# Nanobody substitutions against a bacterial acyl carrier protein

Target, a bacterial acyl carrier protein: MAENVEVEKEIVSIISEISGFEEEEITPDKNFFEDLEVDSIKAIEITVALEKKFKISVRDEDIPNITTIKQAVDLVNNLLNAKES

Starting nanobody (numbered sequentially, like the target): QVQLQESGGGLVQTGGSLRLSCKASGRFERIVLDAWSRQAPGKQREFVASIWRATGITYYSGSVKGRFTVSRDNAKETVYLQMNDLKPEDSAVYYCAAYDLVYEGGETERVEYWGRGTQVTVSS

Predicted complex (target, then binder):
Amino acid sequence: MAENVEVEKEIVSIISEISGFEEEEITPDKNFFEDLEVDSIKAIEITVALEKKFKISVRDEDIPNITTIKQAVDLVNNLLNAKES
Amino acid sequence: QVQLQESGGGLVQTGGSLRLSCKASGRFERIVLDAWSRQAPGKQREFVASIWRATGITYYSGSVKGRFTVSRDNAKETVYLQMNDLKPEDSAVYYCAAYDLVYEGGETERVEYWGRGTQVTVSS
């Protein structure tokens, strides 16, 4: 619970910086392409930022399929949990 | 270093077709996206099409959607742009690009590689 809240805050900050939208506009159900103007290049930038921040390795096939902030949070949490195992 | 080389450009009549190729050579770690861009004289370079390597998912600019098809032959390390129903406004130098994710010093970095371009000229 507390770990998920910290992860979400950090992800929202990253997406805000790359997309240019304010953090208050970035809610879990927002769609990267439709709501936040995240194209293929910005999706790569987000992936790089997530890998750096959380010290995780995102699978290449997952990059284009993550289309919401909730999906990004879930991915990061799943990868962090696998890393601790 | 990755080196990209475009080929297949040339002169074609309105309504014609061309297929561009972009061959990659050299050492790369994790190319995730291949893309095509173009630049006409006096204009800014613009995105044309891209393809994700792992999934084959493609994306096209509105000006070329339905007329151009991007594809990749992994065995040949070659990306293609099939251009159909060409119009004079498609005349430009076409560039390919590859986006590599390089793990260095404990961090991932995005590295862009660009080709030298190939000229496409569509006559009336």

All structures and binding effects here were predicted by computer, not measured.

## Step 1: E107W

The binder's Glu107, in CDR3, only grazed the target's Lys52. With tryptophan in its place, predicted binding was unchanged, and the starting design remained the incumbent. The indole lay against the target's Lys52 and Lys55, but covering these flexible side chains apparently added little.

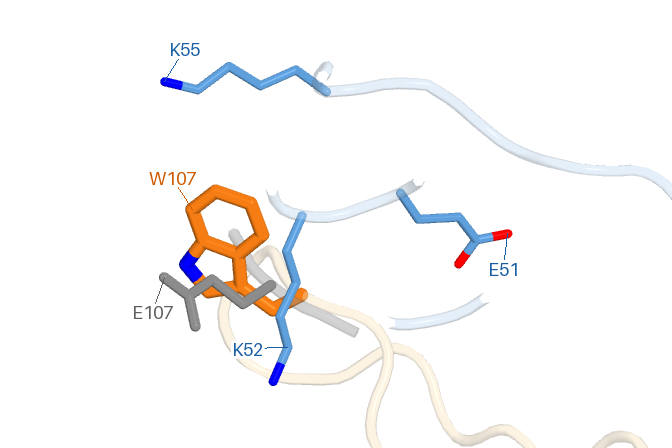
E107W near the target's Glu51, Lys52 and Lys55, with the old side chain gray, the new one orange and target residues blue. Here and below, any dashes link polar atoms that lie close in one sampled model; the discussion ignores those that don't recur across predictions.

## Step 2: E107V

The same glutamate, at the fringe of the target's Lys52, became valine. Predicted affinity stayed about level, and the incumbent was kept. Valine rested against that lysine, suggesting that nonpolar contact here, small or large, was no more useful than the glutamate.

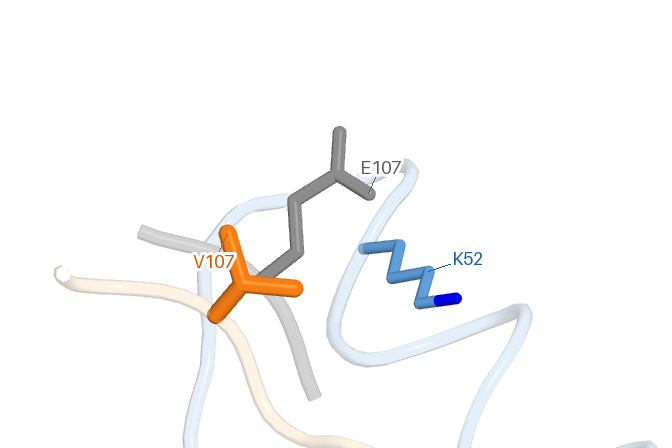
E107V beside the target's Lys52.

## Step 3: Y99R

Arginine replaced the binder's Tyr99, a CDR3 residue lying against the target's Ile41 and Ile44. Predicted affinity fell sharply, and the variant was dropped. The complex could not be modelled reliably, but a charge is plausibly costly beside two isoleucines, which offer nothing to replace the water it would shed.

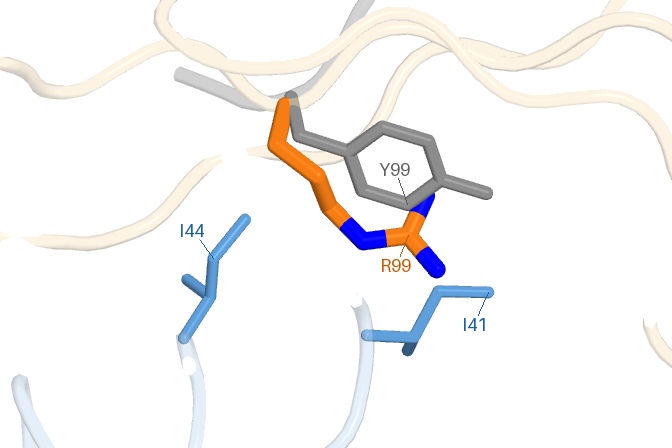
Y99R with the target's Ile41 and Ile44.

## Step 4: R30Y

In CDR1, the binder's Arg30 lay against the target's Asp60, formed a salt bridge with it and hydrogen-bonded to the backbone of Val58. A tyrosine here was inferior by the score and was not kept. Its placement was uncertain, though a neutral ring could not have supplied the charge pairing.

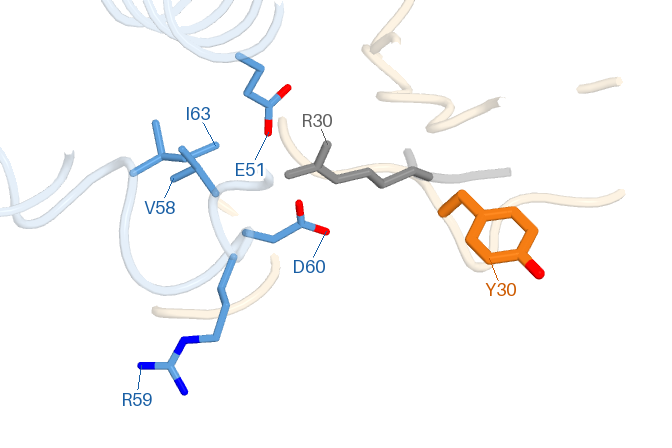
R30Y amid the target's Glu51, Val58, Arg59, Asp60 and Ile63.

## Step 5: R30I

Isoleucine was tried next in place of Arg30, the partner of the target's Asp60 and Val58. Predicted binding was weaker, so arginine stayed. Isoleucine merely brushed Asp60, while the binder's Trp52 and Ala54 lost touch with the target's Ala43 and Asp60, respectively. Removing the polar anchor may have loosened CDR2 as well.

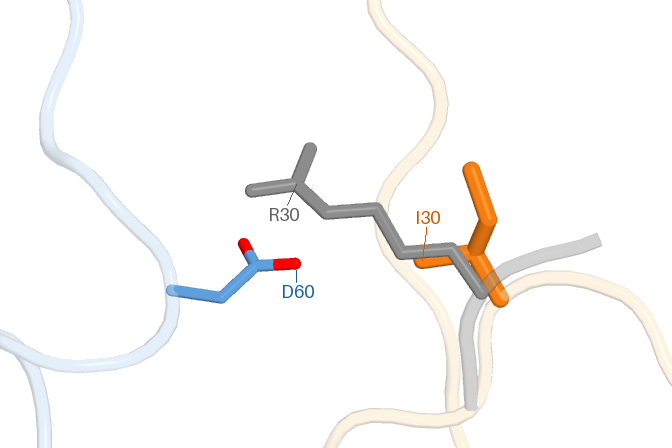
R30I near the target's Asp60, with the old binder overlaid on the new pose.

## Step 6: W52I

The binder's Trp52, in CDR2, covered the target's Ser40, Ala43, Ile44, Ile63 and Pro64. Exchanging it for isoleucine brought a predicted loss, and the incumbent stood. No trustworthy pose emerged. A branched aliphatic chain may cover this broad, mostly nonpolar patch less well than a flat ring.

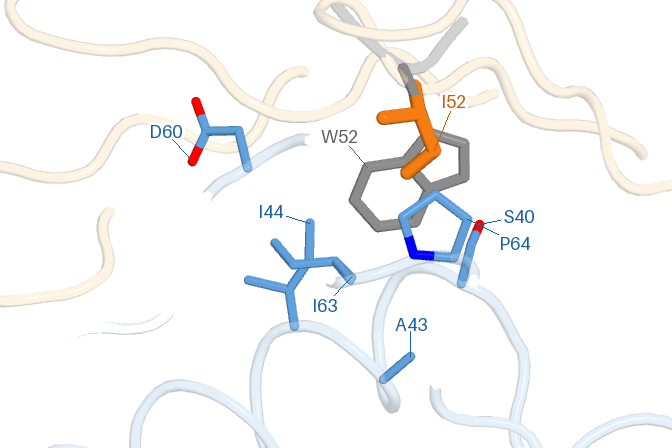
W52I with the target's Ser40, Ala43, Ile44, Asp60, Ile63 and Pro64.

## Step 7: W52F

Trp52, on that same patch, was changed to phenylalanine. Predicted binding improved, and this variant became the incumbent. Phe52 retained the target's Ser40, Ile63 and Pro64 but gave up Ala43 and Ile44. Elsewhere, the binder's Val32, Leu33 and Arg110 reached the target's Ile63, Ile41 and Glu45, respectively. The smaller ring probably kept an aromatic face while letting neighboring loops settle closer.

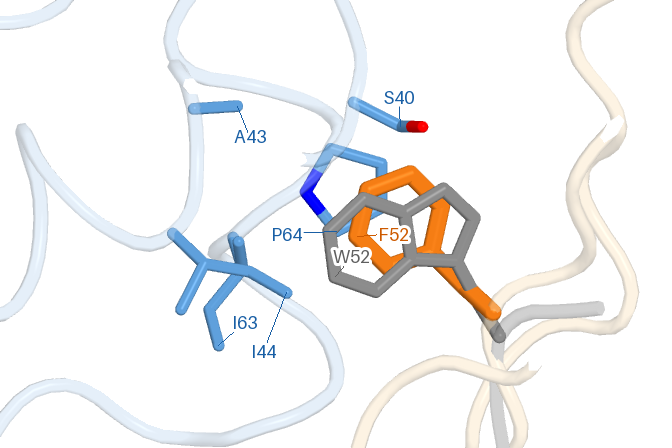
W52F with the target's Ser40, Ala43, Ile44, Ile63 and Pro64.

## Step 8: E107D + R110N

Two CDR3 residues changed together. In the incumbent, Glu107 touched the target's Lys52, while Arg110 lay against Ile44 and Glu45 and formed a salt bridge with the latter. The pair gave a predicted gain and was carried forward.

Asp107 kept the contact with the target's Lys52 and added a salt bridge to Lys55. Asn110 only skimmed the target's Ile44 and Val48, and the binder's Thr108 came to rest against the target's Glu51. The new charge pair may have helped, as may the reduced bulk at position 110, but neither substitution was tested alone.

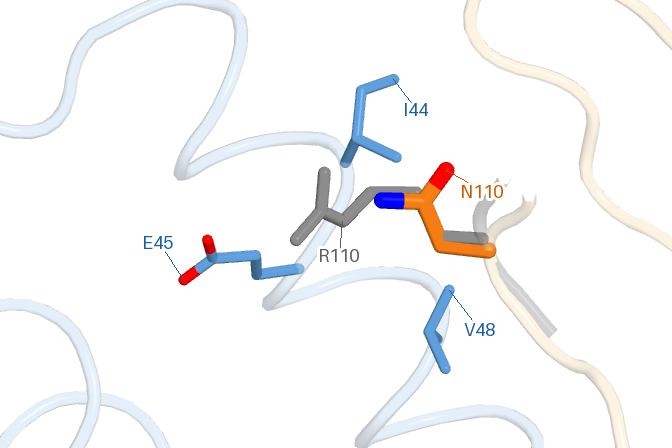
R110N beside the target's Ile44, Glu45 and Val48.

## Step 9: R30Y

Tyrosine was tried again for the binder's Arg30, which now formed salt bridges with the target's Glu51 and Asp60 and still bonded to the Val58 backbone. Predicted binding was greatly reduced, and the variant was discarded.

Tyr30 found no stable partner. The binder's Phe47 picked up the target's Asp39, but its Val32 and Asp107 separated from the target's Ile63 and Lys52. The additional salt bridge at stake may explain why the penalty exceeded that in step 4.

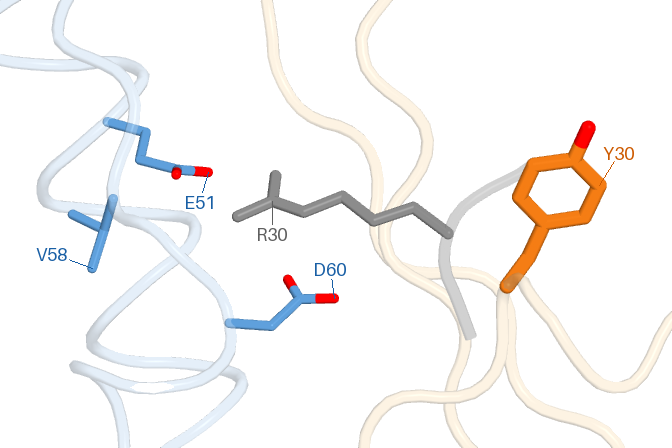
R30Y with the target's Glu51, Val58 and Asp60.

## Step 10: R30L

Leucine took the place of Arg30 and its links to the target's Glu51, Val58 and Asp60. This design was far inferior by the score, leaving the incumbent in place. Leu30 made no lasting contact, and the binder's Val32 again left the target's Ile63. This acidic site appeared to favor a long, positive hydrogen-bond donor over neutral bulk.

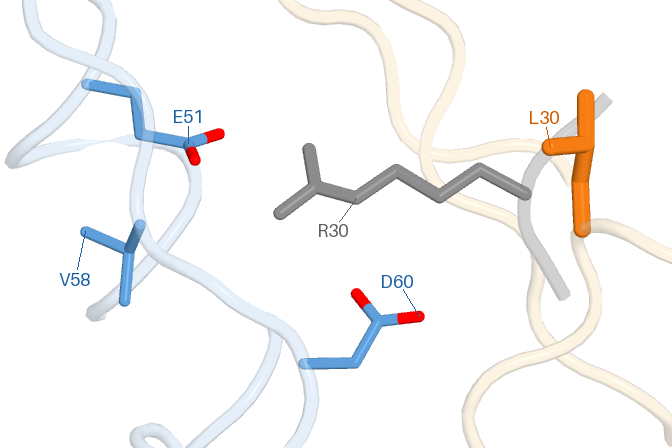
R30L with the target's Glu51, Val58 and Asp60.

## Step 11: S50I

The binder's Ser50, in CDR2, was hydrogen-bonded to the target's Ser40. Substituting isoleucine caused a large predicted loss, so serine was retained. The resulting pose was too uncertain to interpret. Isoleucine lacks a hydroxyl, however, and its branched side chain may also have crowded the site.

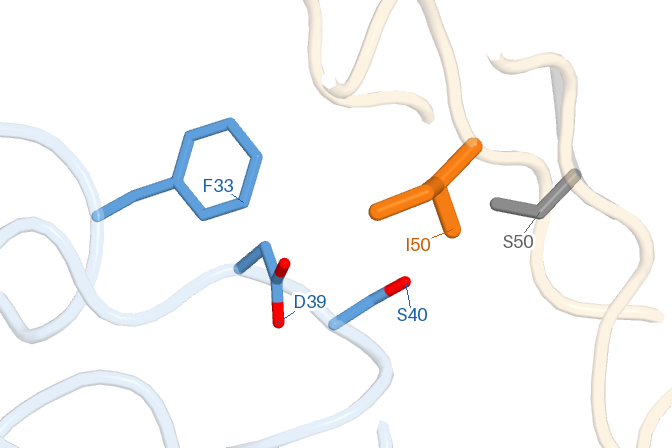
S50I near the target's Phe33, Asp39 and Ser40.

## Step 12: T108A

Alanine replaced the binder's Thr108, which sat against the target's Glu51 and hydrogen-bonded to it from CDR3. Predicted affinity fell, and the incumbent remained. Ala108 still touched Glu51 but could not make the bond, and the binder's Asp107 lost the target's Lys52. The hydroxyl probably helped hold this stretch of loop against the target.

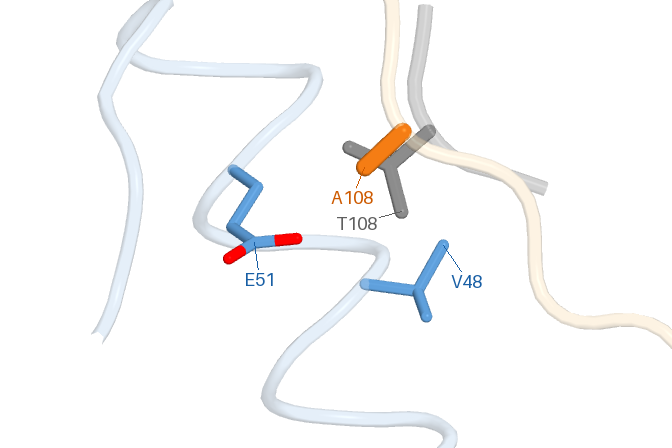
T108A beside the target's Val48 and Glu51.

## Step 13: Y99V

The binder's Tyr99, by now touching only the target's Ile41, became valine. Predicted binding was stronger, making this the new incumbent.

Val99 met both Ile41 and Ile44 of the target. The binder's Ala35 also reached Ile41, and its framework residue Phe47 met the target's Phe33 and Asp39. In exchange, the binder's Arg30 lost its bonds to the target's Glu51 and Val58, and Val32 parted from Ile63. A compact nonpolar side chain seemingly let the nanobody sit closer around Ile41, outweighing those losses.

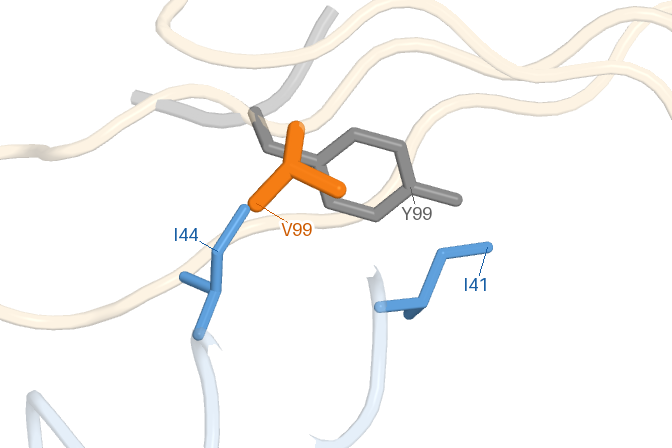
Y99V with the target's Ile41 and Ile44.

## Step 14: T55D + V99Y

The binder's Thr55, in CDR2 against the target's Glu61, became aspartate, while Val99, against Ile41 and Ile44, reverted to tyrosine. Predicted affinity dropped steeply, and neither substitution was kept.

Asp55 touched the target's Pro64 instead of Glu61, and Tyr99 held only Ile41. The binder's Phe47, Phe52 and Asn110 lost the target's Phe33, Ile44 and Val48, respectively, although Arg30, Val32 and Tyr59 gained Val58, Ile63 and Phe33. Repulsion between the new aspartate and Glu61 may have compounded the cost of undoing step 13.

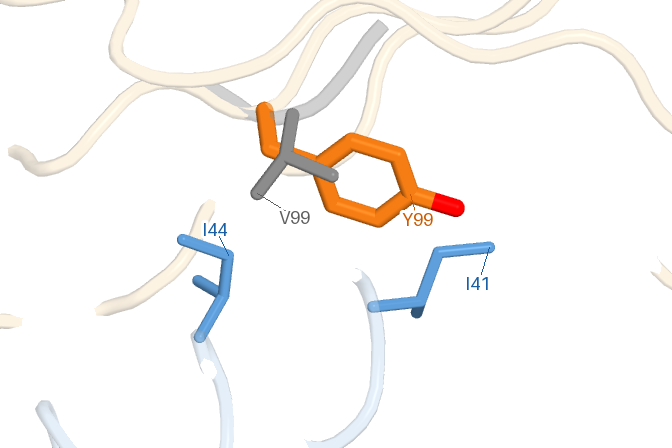
V99Y with the target's Ile41 and Ile44.

## Step 15: R30Y + F52V

Tyrosine replaced the binder's Arg30, paired with the target's Asp60, and valine replaced Phe52, which covered Ser40, Ile44, Ile63 and Pro64. Predicted binding was much weaker, and the incumbent held. With no dependable pose, the cause could only be inferred. The pair removed both a salt bridge and an aromatic face, and their shares of the loss could not be separated.

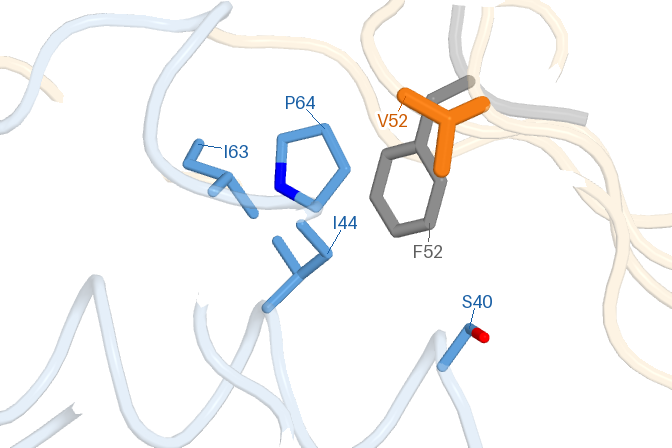
F52V with the target's Ser40, Ile44, Ile63 and Pro64.

## Step 16: T55V + V99Y

The binder's Thr55, beside the target's Glu61, became valine, and Val99, on Ile41 and Ile44, again became tyrosine. The combination was inferior by the score and was set aside.

Val55 stayed against Glu61, while Tyr99 touched only Ile41. The contact changes of step 13 ran in reverse: the binder's Arg30 and Val32 recovered their former partners, and Ala35 and Phe47 lost theirs. Tyrosine could therefore account for much of the loss. The milder penalty than in step 14 suggested that position 55 tolerated valine better than aspartate.

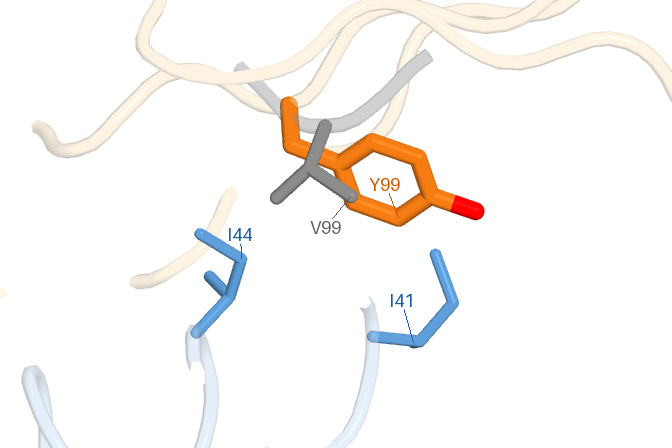
V99Y beside the target's Ile41 and Ile44.

## Step 17: F52Y

The binder's Phe52, over the target's Ser40, Ile44, Ile63 and Pro64, became tyrosine. Predicted binding was essentially unchanged, and phenylalanine stayed. Tyr52 touched the same residues, so the ring probably did the work, with the hydroxyl making little difference.

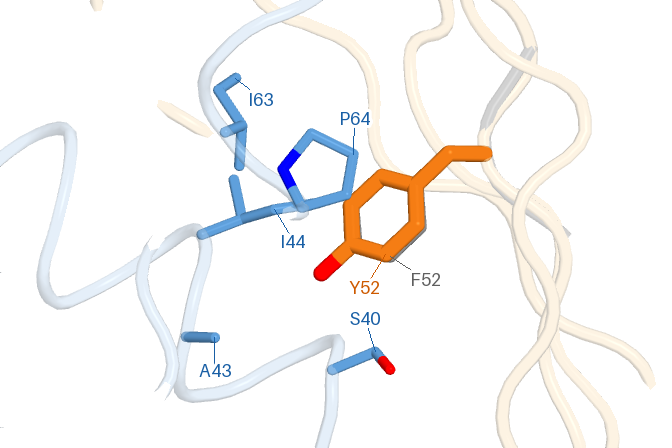
F52Y with the target's Ser40, Ala43, Ile44, Ile63 and Pro64.

## The resulting design

The best design, from step 13, carried W52F + Y99V + E107D + R110N. It was far superior to the start by the score, and its interface was modelled with confidence.

Final sequence: QVQLQESGGGLVQTGGSLRLSCKASGRFERIVLDAWSRQAPGKQREFVASIFRATGITYYSGSVKGRFTVSRDNAKETVYLQMNDLKPEDSAVYYCAAVDLVYEGGDTENVEYWGRGTQVTVSS

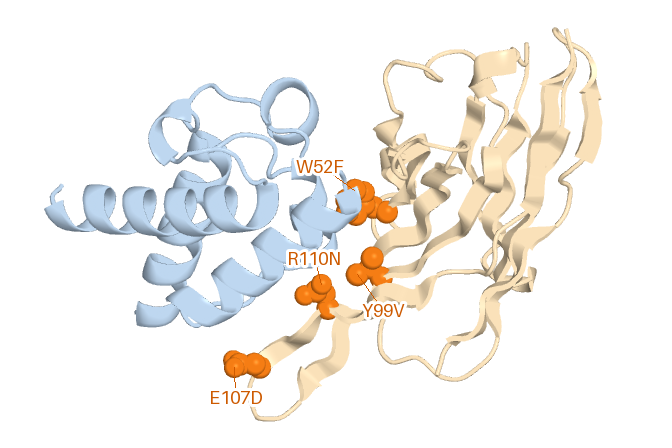
The whole final complex, with the target pale blue, the binder pale orange and side chains that differ from the start shown as orange spheres.

## What this target favors in a binder

The predictions favored close, moderately sized nonpolar packing over the target's Ile41, Ile44, Ile63 and Pro64. Binder position 99 did best with compact valine, and position 52 with a single aromatic ring, phenylalanine or tyrosine. The binder's Val32, Leu33, Ala35 and Trp114 completed the cover around Ile41 and Ile44.

Around this core, the models favored specific polar partners: the binder's Arg30 for the target's Asp60, a small hydroxyl at position 50 for Ser40, and threonine at 108, which had bonded to Glu51 in earlier poses. Asp107 and Asn110 were favored as a pair, although in the final model the salt bridge to this lysine-bearing edge ran from the binder's Glu109 to the target's Lys52.

The predictions argued against neutral bulk at binder position 30, isoleucine at 50 or 52, alanine at 108, arginine at 99 and, less certainly, an acid at 55 beside the target's Glu61. Nonpolar bulk at 107 brought no predicted gain, and at 52 and 99 the fit of a side chain appeared to matter more than sheer size.